Scientist: What surface does the binder cover? The target is a Deinococcus Excalibur calcium-binding domain-containing protein: MHRLIRPLLPLLLCGAAHATPAWVMPVTKLYPVPNQTSAPVRTLNARTALNLNRCYALWCDVQFGATRGWILRAAVNTTGDCRRLVPLGLKDLRRTEAAYHTSRDPNRNGVACEPMDRPLLGR

The starting design is an 81-residue minibinder: QDDNLDYDLYDEQYAEYVDFIEYVENDPTAKGMMKFSKKDMKKLLKLVKKGKKNPKKRKKIVKKIKKIFKKNGIPDFFPLQ

Colleague: It covers strands bearing the target's aromatic Y56 and W70 and charged R54, D61 and R68, plus neighbouring loops. All structures and binding effects here are computed, not measured.

Scientist: Each variant mutates the baseline, our best binder so far. Is E16->N + Y23->H predicted to bind more strongly or more weakly?

Colleague: More weakly. In the binder's first helix, E16 forms a salt bridge with target K91 and hydrogen-bonds to A57's backbone, while Y23 packs on target Y56 and hydrogen-bonds to D61 and R68. Shorter replacements may not reach, but the variant's placement is uncertain.

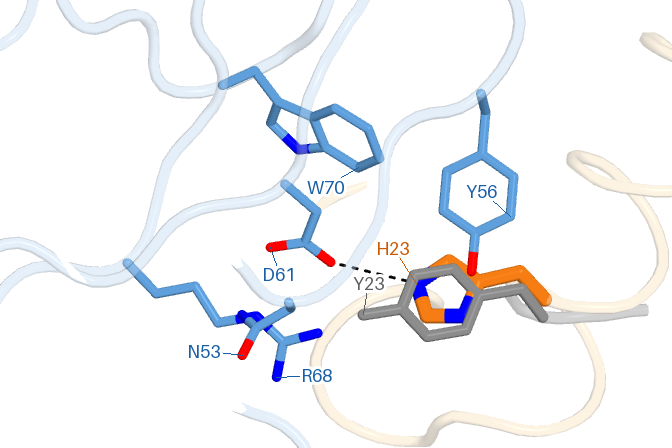
Y23->H near target Y56, D61 and R68, with the old side chain gray, the new orange and the target blue. Dashes in these pictures mark polar contacts in a single prediction; the discussion ignores those that don't recur across predictions.

Scientist: Do predictions have the target held less tightly after E16->Y + Y23->F?

Colleague: Yes, far less, with no reliable docking. Both rings are bulky, but the charge at 16 and hydroxyl at 23 are gone, suggesting that polar chemistry matters at one or both.

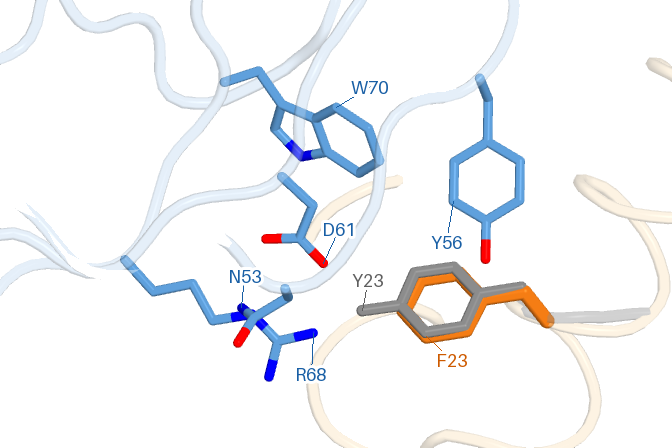
Y23->F overlaid on the baseline pose, near target Y56, D61 and R68.

Scientist: What's the likely effect of F78->K + P79->E?

Colleague: Likely a loss in binding. These tail residues rest on target A57 and L58. Charges probably suit that nonpolar patch poorly, though the new arrangement is unclear.

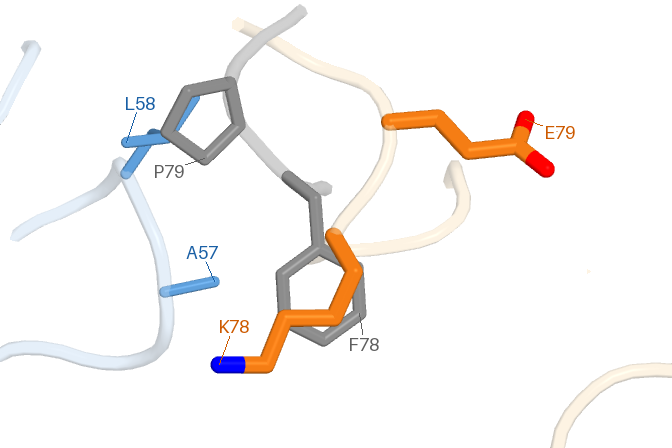
F78->K + P79->E beside target A57 and L58.

Scientist: What outcome is expected from A30->L + F78->P?

Colleague: Probably improved binding, so this becomes the baseline. In the second helix, A30 only grazes target R68, whereas leucine packs against D61, R68 and W70, plausibly filling a gap. Proline hardly reaches target A57, and the binder shifts, costing Y23 its hydrogen bond to R68. Neither mutation's contribution is isolated.

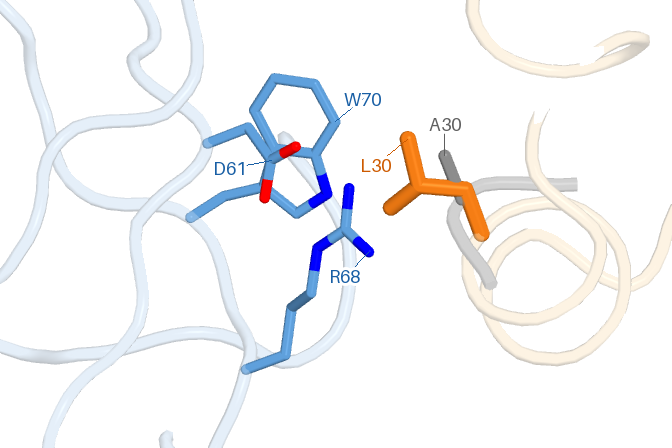
A30->L beside target D61, R68 and W70.

Scientist: Your predicted verdict on I74->L + L80->P: tighter, looser or the same?

Colleague: Tighter, and both carry forward. Loop residue 74 stays against target P34. Position 80, previously without a steady partner, now meets target R118, and the binder's F77 regains target A57 as the pose shifts. Proline may help by stiffening the tail.

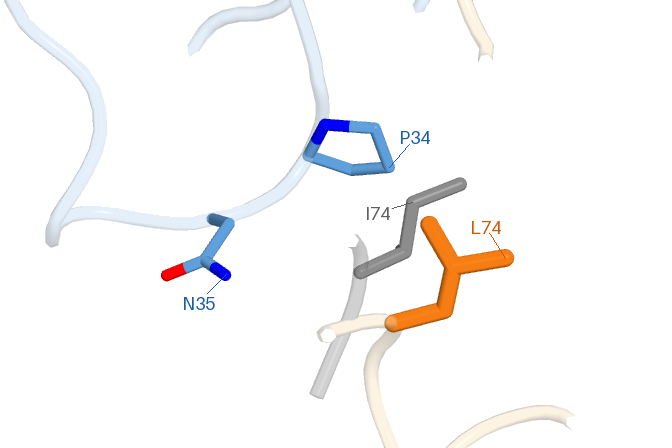
I74->L beside target P34 and N35.

Scientist: Should D19->A + F20->K be stronger or weaker in the model?

Colleague: Much weaker, without a dependable pose. Both first-helix residues lie against target Y56, and F20 also against W70. Putting a charge into that aromatic cluster is the likelier problem.

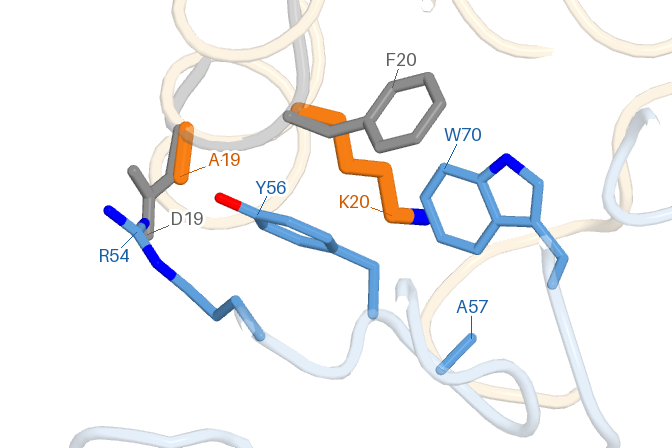
D19->A + F20->K overlaid on the baseline pose, near target R54, Y56 and W70.

Scientist: Is a looser hold predicted after Y23->F + L30->T?

Colleague: Yes, much looser, and the placement is doubtful. Phenylalanine cannot make Y23's hydrogen bond to target D61, and threonine is smaller and more polar than the leucine covering W70. Either could be responsible.

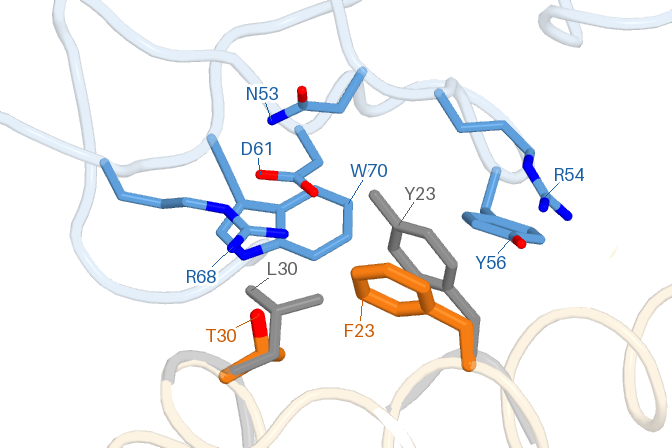
Y23->F + L30->T overlaid on the baseline pose, near target Y56, D61, R68 and W70.

Scientist: What is M33->L + G73->T likely to do?

Colleague: Likely reduce binding. In the second helix, M33 spans target P32 and R68; leucine touches only R68. Loop residue 73 keeps its backbone hydrogen bond to target N35, but the binder moves and L30 leaves target D61. Methionine's reach may matter.

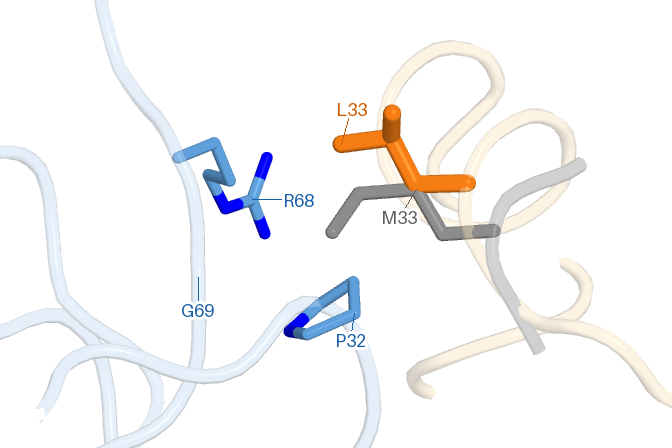
M33->L beside target P32 and R68.

Scientist: What do you expect from Y23->D + G73->Q?

Colleague: Probably diminished binding. Aspartate gains a salt bridge to target R54 and a hydrogen bond to Y56 but loses D61, while glutamine keeps the backbone bond to N35. The binder's L30 and M33 lose packing as it shifts, which may outweigh the new bonds.

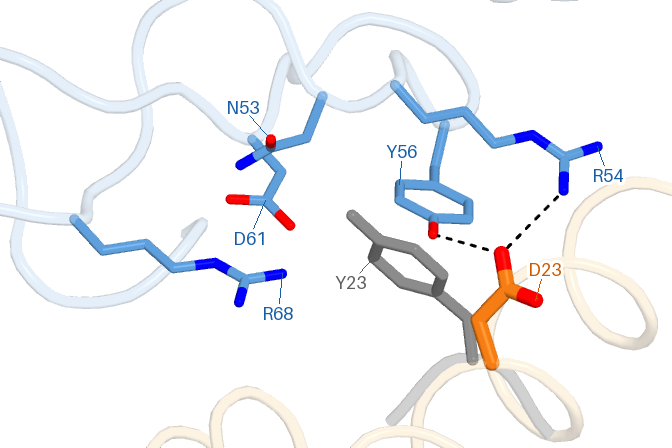
Y23->D near target R54, Y56 and D61.

Scientist: Tighter, looser or the same for F20->L + Q81->N, as modelled?

Colleague: Far looser. Leucine keeps target Y56 but loses W70, suggesting the broad ring is needed to cover both. At the binder's tip, Q81 lies against target R94, while asparagine just brushes D92, which could also cost.

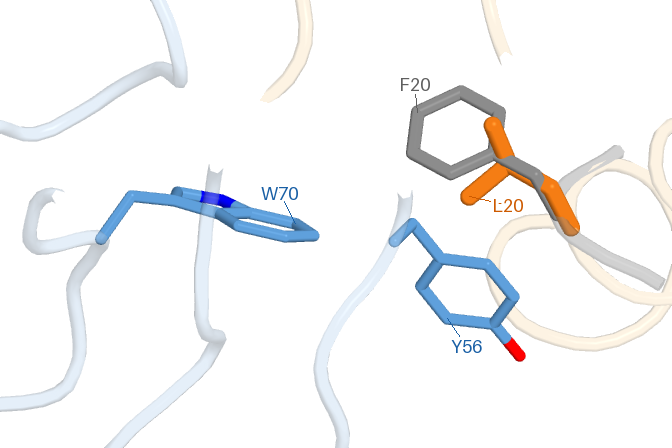
F20->L beside target Y56 and W70.

Scientist: Is L30->A + M33->F a stronger or weaker binder by prediction?

Colleague: Much weaker, with no trustworthy arrangement. Alanine gives up leucine's bulk against target D61, R68 and W70, and a rigid ring may not fit where methionine lies along P32 and R68.

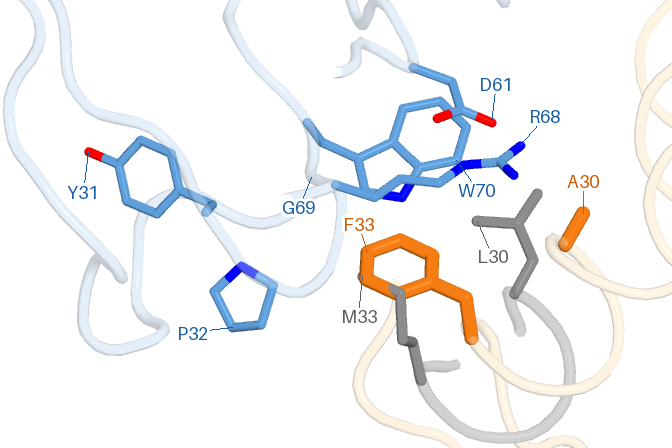
L30->A + M33->F near target P32, D61, R68 and W70.

Scientist: Should we expect a looser grip after D19->W + D27->E?

Colleague: Yes, looser. Tryptophan adds packing on target R54, and loop residue 27 keeps its salt bridge to R68. But the pose shifts, taking the binder's Y23 off target R54 and Y56. The big ring may crowd out this neighbour.

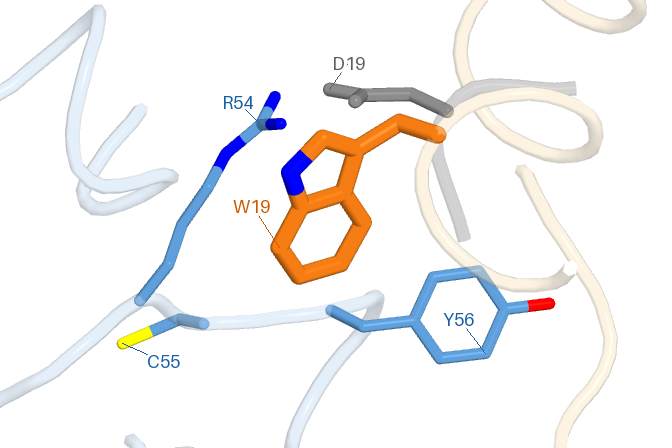
D19->W beside target R54 and Y56.

Scientist: What's the likely effect of L5->M + E16->Q?

Colleague: Likely a loss in binding. Position 5, early in the first helix, has no lasting target contact either way. Glutamine matches glutamate's size but loses the salt bridge to target K91, pointing to the charge as what counts.

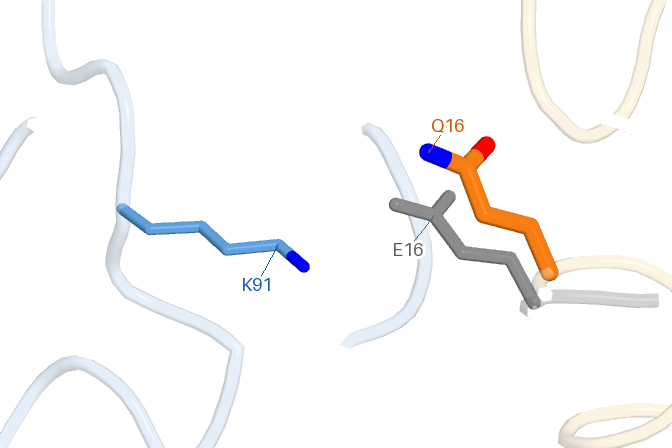
E16->Q near target K91.

Scientist: And the expected outcome of E12->S + D19->G?

Colleague: Probably unchanged binding, so the baseline stays. Serine drops the first helix's salt bridge to target R118. Glycine replaces packing on target Y56 with a backbone hydrogen bond, and the binder's E16 now packs there. A loss and a gain may cancel.

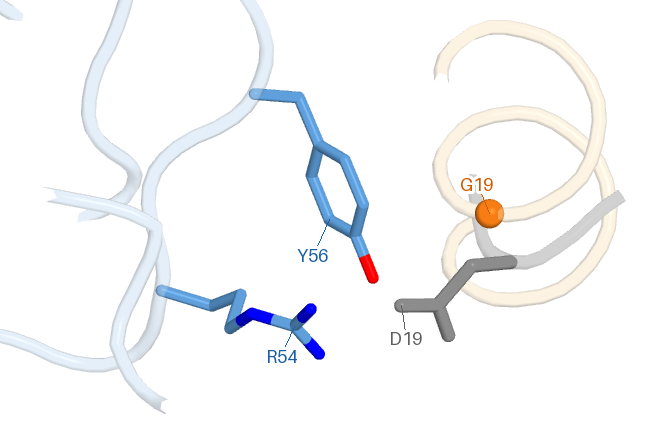
D19->G beside target R54 and Y56.

Scientist: What's the computed verdict on Y23->D + F77->L?

Colleague: Far looser. Aspartate again pairs with target R54 while the binder's L30 and M33 lose packing. In the tail, F77 rests on target Y56 and A57, whereas leucine only skims Y56 and W59. That may explain the steeper drop than in the earlier Y23->D variant.

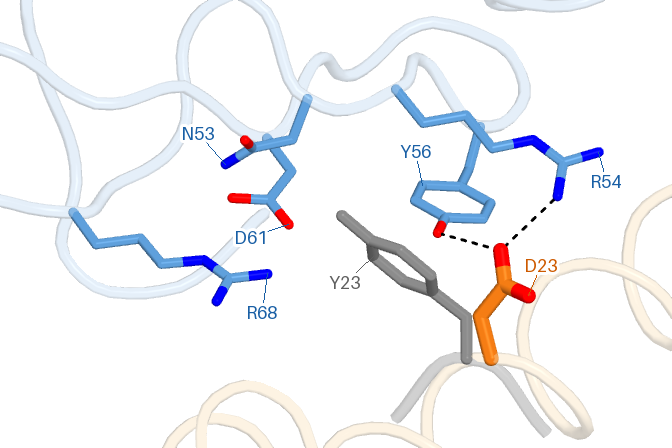
Y23->D near target R54, Y56, D61 and R68.

Scientist: Does E16->S + D27->K come out stronger or weaker in prediction?

Colleague: Much weaker, and its position is unresolved. The acids that pair with target K91 and R68 are both gone, and the new lysine could repel R68.

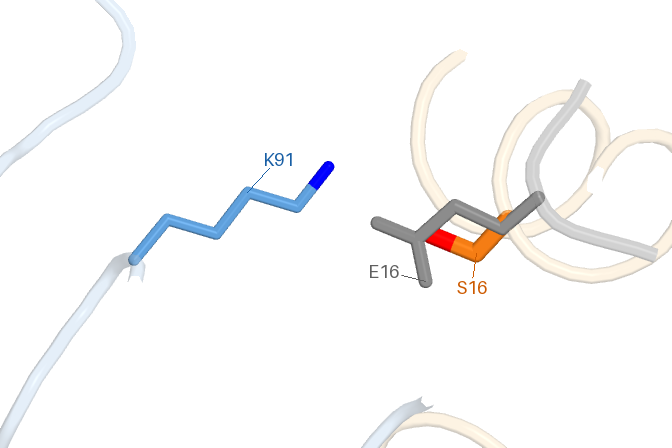
E16->S near target K91.

Scientist: Is the modelled hold less tight after E12->D + Y23->E?

Colleague: Yes, by a wide margin, with no convincing pose. Aspartate may fall short of target R118, while glutamate removes the ring from target Y56 and could bring a like charge near D61.

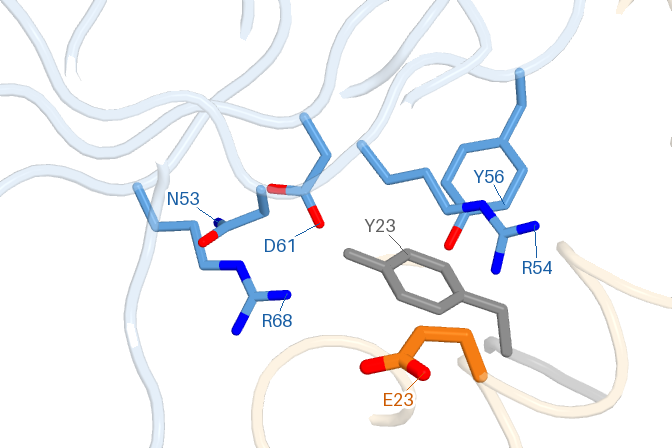
Y23->E near target R54, Y56 and D61.

Scientist: What is the likely result of V18->A + D19->G?

Colleague: Likely a gain in binding, making this the baseline. Position 18, in the first helix, has no stable target contact before or after. Glycine again hydrogen-bonds through its backbone to target Y56, while the binder's E16 adds packing on Y56 and A57, and Y23 on W70. The helix may sit closer, this time with E12 retained, though alanine could also contribute.

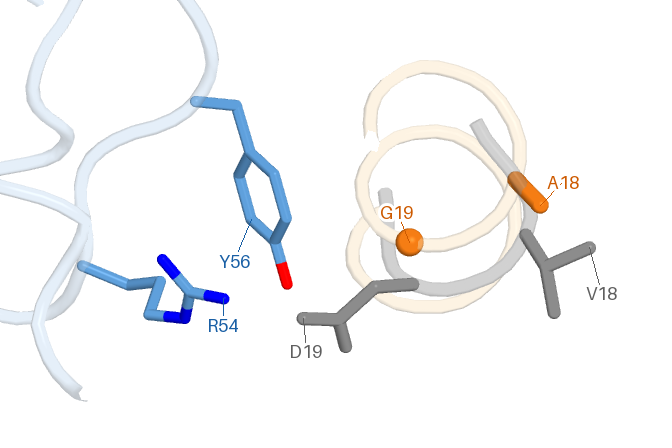
V18->A + D19->G near target R54 and Y56.

Scientist: Which design is best overall?

Colleague: That one, with a confidently modelled interface and far better predicted binding than the start. It carries V18->A + D19->G + A30->L + I74->L + F78->P + L80->P: QDDNLDYDLYDEQYAEYAGFIEYVENDPTLKGMMKFSKKDMKKLLKLVKKGKKNPKKRKKIVKKIKKIFKKNGLPDFPPPQ

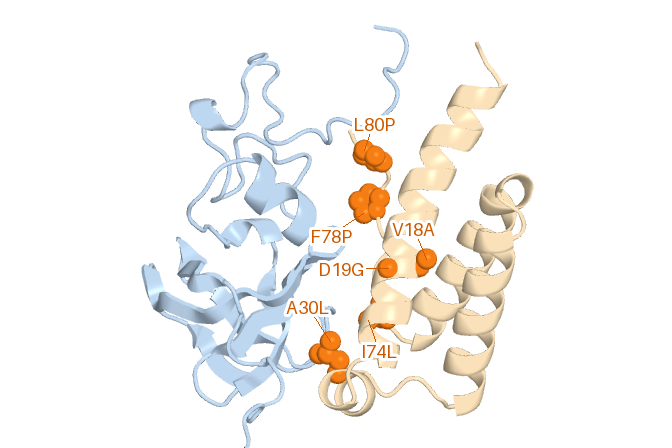
The final complex, target pale blue and binder pale orange, with side chains that differ from the start as orange spheres.

Scientist: So what does this target want from a binder?

Colleague: Mutations came in pairs, so individual preferences are inferred. The predictions favor a tightly packed centre over the target's Y56 and W70: phenylalanine at binder position 20, tyrosine at 23 with its hydroxyl on target D61, leucine at 30, and glycine making room at 19. Around it, they favor acids at 12, 16 and 27, facing target R118, K91 and R68, and flexible methionine at 33 against target P32. Along the target's loops, they favor leucine at 74, phenylalanine at 77 and prolines at 78 and 80.

Avoid charging or shrinking the central rings, neutralizing E16, placing a positive charge opposite target R68, crowding position 19, or putting charges against target A57 and L58.